Q: The target is 8-oxo-dGTP diphosphatase from Spirochaetota: MSYSSSPVCRSVAGIALRKARVLVGRRKPGGALGGKWEFPGGKREPGESDEDALIREYDEEFGVAVAVGAFLGESQFVNGDKRYGLAALLVELQAEPAELREHDELRWVDAVGLVALDLAESDRALLPFVLPLLA

The starting binder is this nanobody, with both chains numbered sequentially: QVQLVESGGGMVQPGGSLRLSCAASGFTLGDSHMSWVRRAPGKGPEWVSSIAQDGSKKLYADSVKGRFTISRDNAKNTLYLQMNSLKPEDTALYYCAKYSRTGRSVYLDWGQGTQVTVSS

A: Every structure and effect described here comes from computational prediction, not measurement.

Q: In the first trial, is the binder predicted to bind better or worse after S50->D?

A: Worse, apparently. The binder's S50, in CDR2, only grazes the target's L131, and with aspartate the binder has no reliable placement. A likely cause is the cost of burying a charge beside a nonpolar leucine. The starting design remains the parent, the best design so far and the basis for the next change.

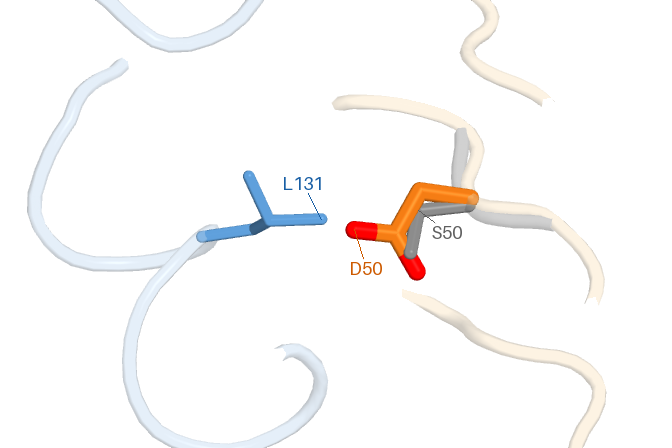
S50->D beside target L131, with the variant overlaid on the parent's pose, the old side chain gray, the new one orange and target residues blue. These views use one predicted model apiece and draw its polar contacts as dashes; the text follows the consensus of the predictions, so the two can differ.

Q: Where does Y99->V + R101->Q + V106->Y + L108->F stand relative to the parent?

A: Behind it in predicted binding. All these changes lie in CDR3. In the parent, Y99 rests on target P132, V106 on target L72 and L108 on target P128 and F129, while R101 brushes target L133. The variant's pose is uncertain. Resizing so many side chains may spoil the loop's fit, but no single change can be blamed.

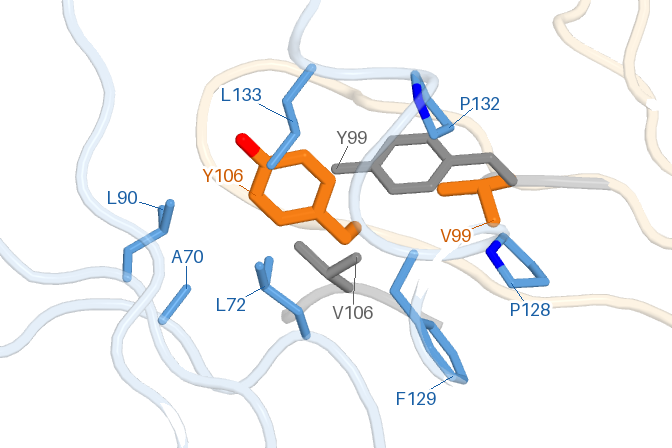
V106->Y and Y99->V overlaid on the parent's pose, near target L72, F129 and P132.

Q: How does H33->V compare with the parent in expected affinity?

A: It is predicted to fall far short. The binder's H33, in CDR1, lies against target L131 and P132, and valine leaves no convincing complex. A short, branched side chain probably cannot cover the surface that the flat ring reaches.

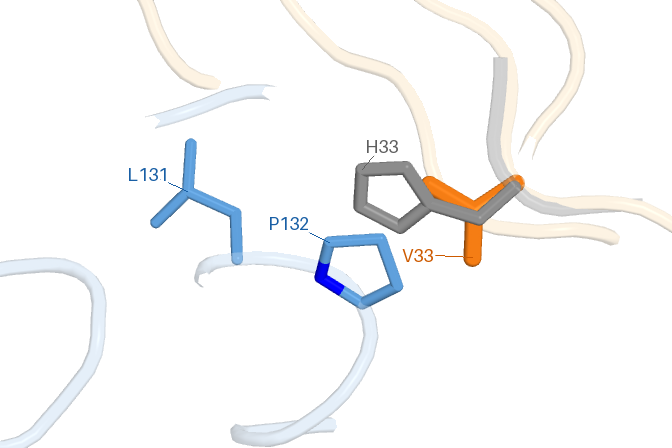
H33->V overlaid on the parent's pose, beside target L131 and P132.

Q: Is S35->G expected to make the binder stick better?

A: No, predicted binding gets worse. The binder's S35, in CDR1, makes only glancing contact with target P128, yet glycine leaves the pose in doubt. That contact does little to explain the loss. Glycine's flexibility might loosen the binder's own structure here.

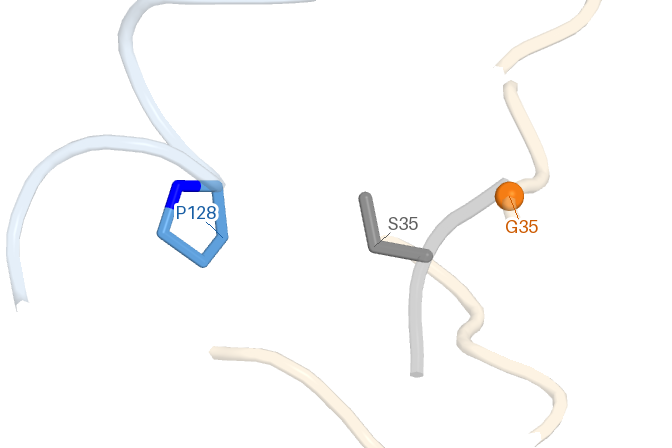
S35->G beside target P128.

Q: Would modelled binding be better or worse after L59->V?

A: Much worse, by the prediction. The binder's L59, in CDR2, nestles against target V112 and L131, and the variant finds no dependable pose. Valine is also nonpolar, but it is shorter and branches nearer the backbone, so reach and shape seem to matter.

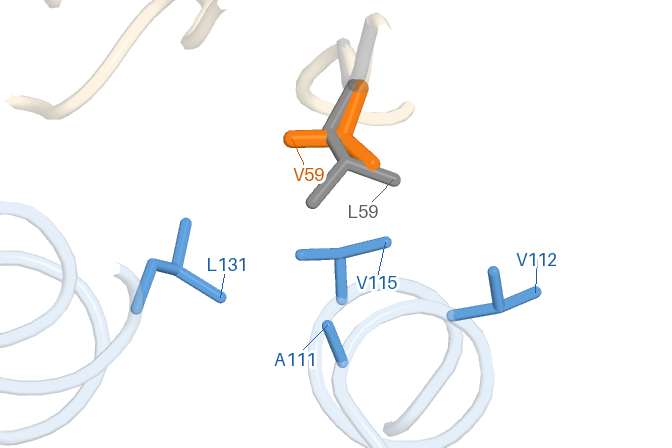
L59->V overlaid on the parent's pose, among target A111, V112, V115 and L131.

Q: Where does L108->Y stand against the parent?

A: Behind it in computed binding. The binder's L108 sits against target P128 and F129, and with tyrosine the placement becomes unreliable. A larger, rigid ring with a polar tip may fit this nonpolar spot poorly.

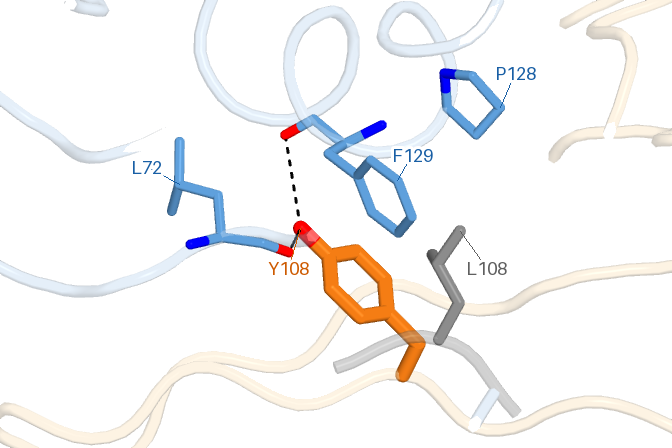
L108->Y near target L72, P128 and F129.

Q: How does H33->F compare in predicted affinity?

A: It outperforms the parent in the prediction and becomes the new parent. The binder's F33 keeps histidine's contacts with target L131 and P132 and also reaches target A135. Phenylalanine preserves the flat ring that valine lacks while being larger and less polar than histidine, which plausibly suits this hydrophobic patch.

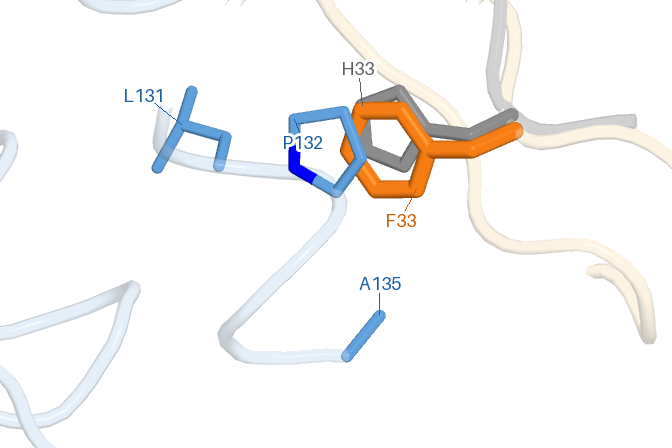
H33->F beside target L131, P132 and A135.

Q: Is K57->I predicted to make that parent stick better?

A: No, expected binding stays roughly where it is. The binder's K57, in CDR2, skims target A111, L134 and A135, and isoleucine makes no lasting contact. Extra hydrophobicity seems to offer little where it does not meet the target. The parent keeps K57.

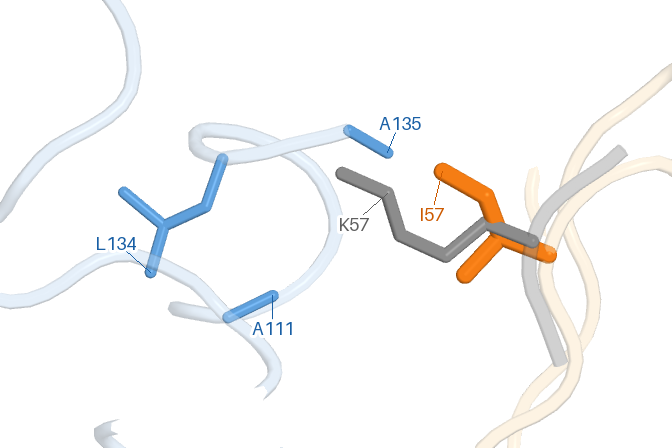
K57->I near target A111, L134 and A135.

Q: Is the prediction better or worse after L59->I + R101->S + R104->S + V106->I?

A: Far worse. In the parent, L59 contacts target A111, V112 and L131, and V106 contacts target L72. The CDR3 arginines are peripheral, with R101 grazing target L90 and L133, and R104 grazing target A70. The variant cannot be placed with confidence. Isoleucine at 59 branches near the backbone, as valine does, which makes it a suspect, but this trial does not isolate it.

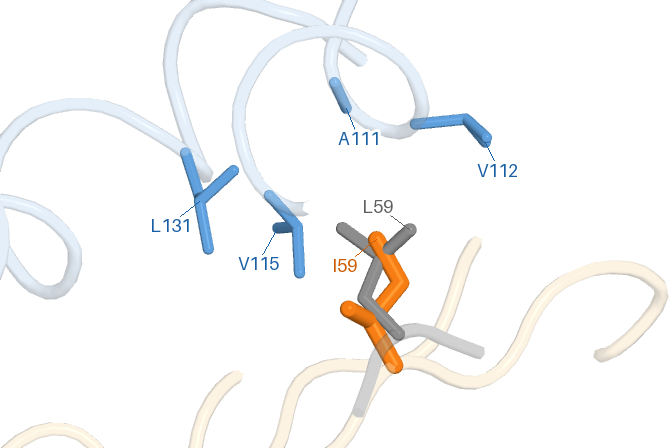
L59->I among target A111, V112, V115 and L131.

Q: Where does F33->L + L59->N + R104->S + L108->F stand?

A: Far behind the parent in predicted binding, with no trustworthy pose. The binder gives up its ring against target L131, P132 and A135, puts a polar amide where L59 meets target A111, V112 and L131, and adds bulk beside target P128 and F129. It also loses the arginine that brushes target A70. Any of these could contribute.

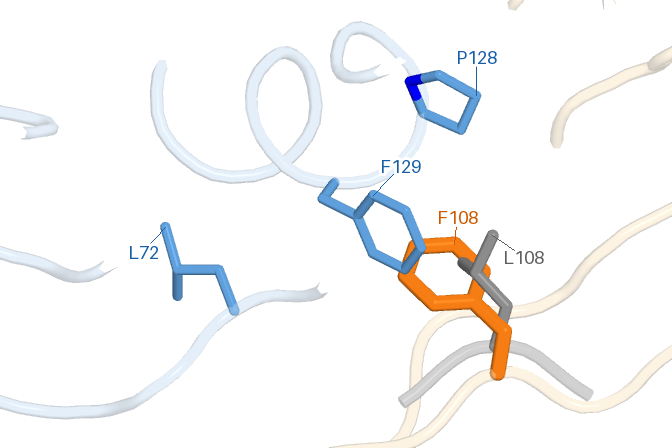
L108->F overlaid on the parent's pose, near target L72, P128 and F129.

Q: How does Y99->S compare with the parent in modelled affinity?

A: It is predicted to outperform the parent, so S99 is carried forward with F33. The binder's Y99 simply rests on target P132. Serine keeps that contact and adds a hydrogen bond to the backbone of target P128.

The pose also shifts. The binder's framework residue P45 now meets target F77 and A125, and its R101 settles on target L133, while its F33 leaves target A135 and its V106 leaves target L72. The gain may come from the hydrogen bond, the new seating or both.

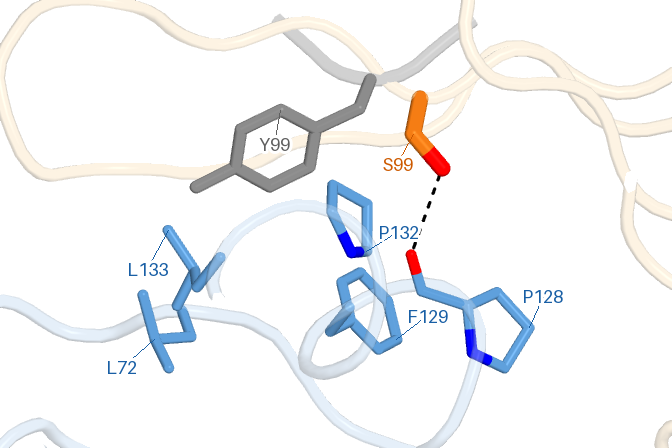
Y99->S near target P128, F129, P132 and L133.

Q: Should F33->M + S35->E + R101->M + S105->Y be expected to make the binder stick better?

A: No, predicted binding is much worse. In the parent, F33 lies on target L131 and P132, and R101 on target L133. The binder's S35 just reaches target P128, and its S105, in CDR3, skims target A70, F71 and L72. No clear binding arrangement emerges for the variant. Losing the ring at 33 or burying a charge at 35 could hurt, though the effects cannot be separated.

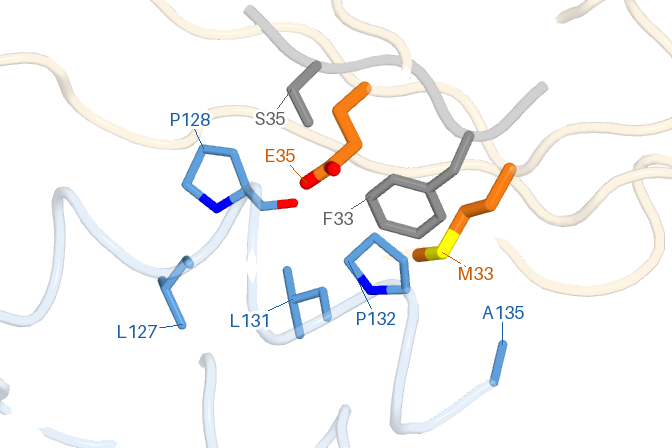
F33->M and S35->E near target P128, L131, P132 and A135.

Q: Would computed binding be better or worse after L59->D + S105->I + V106->L + Y107->H?

A: Far worse, according to the prediction. In this parent, L59 touches target V112, V115 and L131, and V106 touches target F129 and L133. The binder's S105 is marginal, and Y107, also in CDR3, has no consistent contact. The variant's pose is unresolved. Aspartate among the nonpolar partners of L59 is a plausible cause, but the other changes may share the blame.

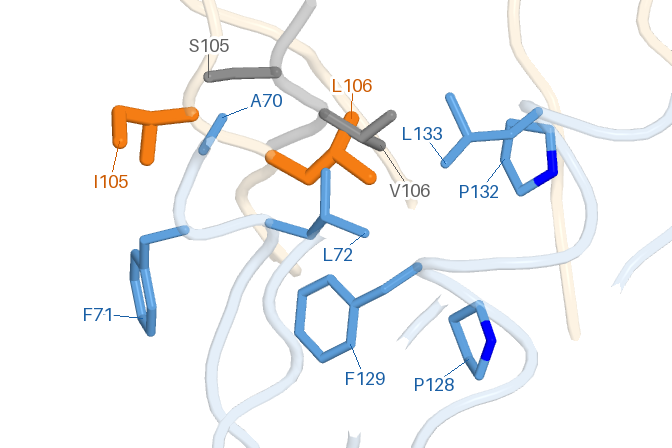
V106->L and S105->I near target F71, L72, F129 and L133.

Q: Where does V106->D alone stand relative to the parent?

A: Far behind in expected binding. The binder's V106 sits against target F129 and L133, whereas aspartate only grazes target F71. Binder P45 also loses target F77 and A125, although binder F33 regains target A135. The inference is that a charged group cannot replace valine on this oily surface, and the disturbance spreads across the interface.

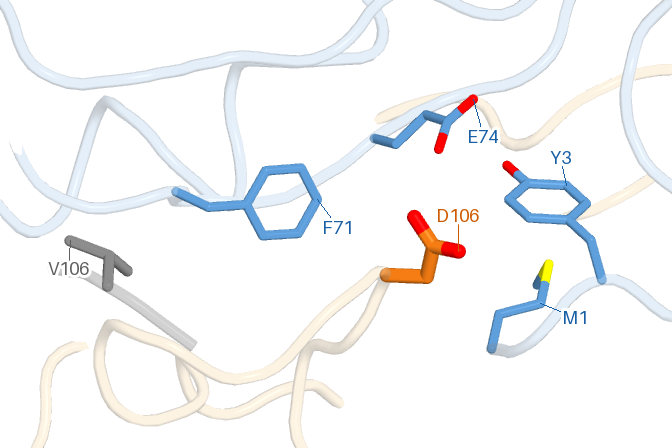
V106->D with the parent overlaid on the variant's pose, near target M1, Y3, F71 and E74.

Q: How does G55->D + S99->W + R104->G + L108->I compare in predicted affinity?

A: It is computed to outperform the parent, and all these changes are carried forward. The binder's S99 hydrogen-bonds to the backbone of target P128 and touches P132. Tryptophan bonds to the backbone of target F129 instead and lies across target F129, P132 and L133. Binder I108 keeps leucine's contacts with target P128 and F129. Binder R104 skims target G69, A70, L72 and L90, while glycine skims only A70. Position 55, in CDR2, has no stable contact before or after.

Elsewhere, binder F33 gains target A135, binder V106 gains target L72, and binder L59 trades target V115 for A111, while binder P45 leaves target F77 and A125. Tryptophan is an attractive explanation, since it offers a backbone hydrogen bond, as serine does, along with a broad nonpolar face. Still, no variant isolates its share.

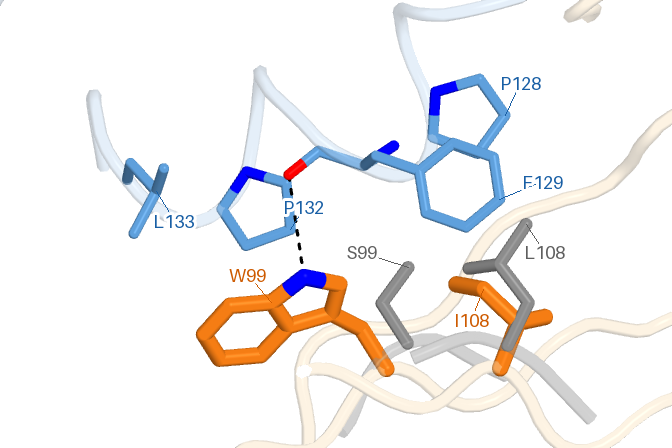
S99->W and L108->I beside target P128, F129, P132 and L133.

Q: Is F33->I expected to make this parent stick better?

A: No, modelled binding becomes much worse. The binder's F33 covers target L131, P132 and A135, and isoleucine yields no credible pose. Taken with valine's result, this suggests that hydrophobicity alone is insufficient at 33 and that a flat ring matters.

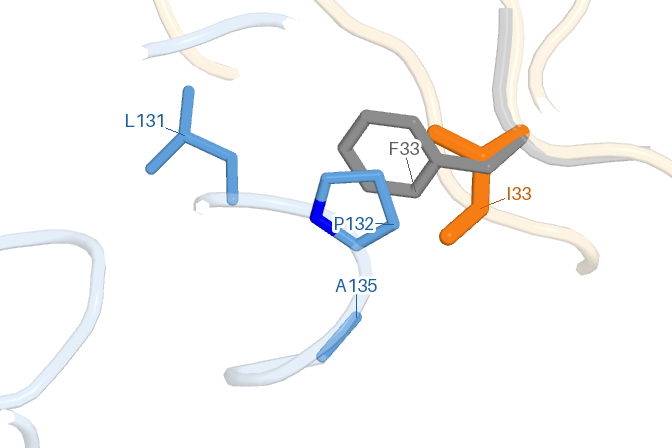
F33->I overlaid on the parent's pose, beside target L131, P132 and A135.

Q: Would predicted binding be better or worse after R101->W?

A: Far worse, apparently, so the parent keeps R101. That arginine only lightly touches target A70, L90 and L133, yet with tryptophan the binder's placement is uncertain. Such faint contacts do not explain so large a loss. The bulky ring might crowd the site or reshape CDR3.

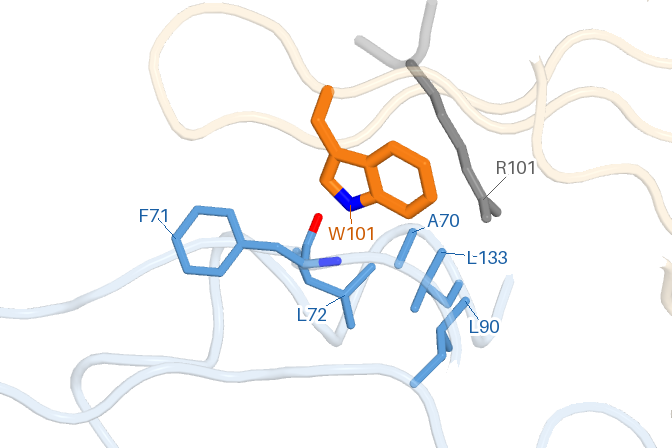
R101->W near target A70, L72, L90 and L133.

Q: Which design is best overall?

A: The one carrying H33->F + G55->D + Y99->W + R104->G + L108->I relative to the start. It is predicted to bind far better than the starting design, and its interface is modelled with confidence.

Its sequence is: QVQLVESGGGMVQPGGSLRLSCAASGFTLGDSFMSWVRRAPGKGPEWVSSIAQDDSKKLYADSVKGRFTISRDNAKNTLYLQMNSLKPEDTALYYCAKWSRTGGSVYIDWGQGTQVTVSS

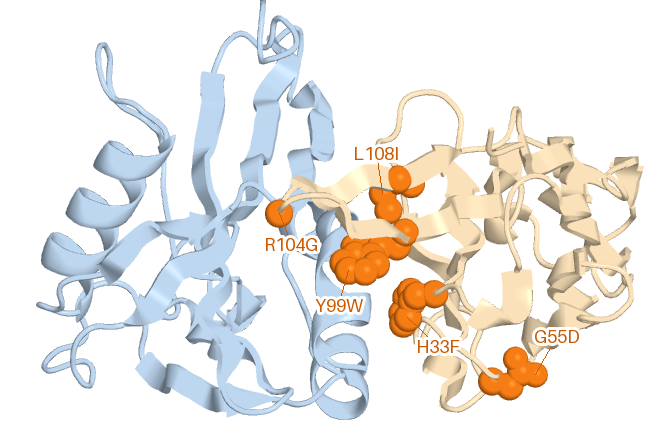
The whole final complex, with the target pale blue, the binder pale orange and side chains that differ from the start as orange spheres.

Q: What does this target want from a binder?

A: The predictions favor closely fitted nonpolar side chains around the target's helical stretch from L127 to L133. On the binder, that means a phenylalanine ring at 33 over target L131, P132 and A135, and leucine at 59 against target A111, V112 and L131. In CDR3, they favor valine at 106 against target L72, and leucine or isoleucine at 108 on target P128 and F129. At binder position 99, both improved designs hydrogen-bond to the target's backbone, with tryptophan also supplying broad packing. The binder's framework contributes V37 against target P128 and W47 against target V115, L127, P128 and L131, though neither is varied.

The predictions disfavor aspartate at binder positions 50 and 106, valine or isoleucine at 33, valine at 59, glycine at 35, tyrosine at 108 and tryptophan at 101. Although the site is hydrophobic, they favor a nonpolar side chain only where its length and shape suit the surface it faces.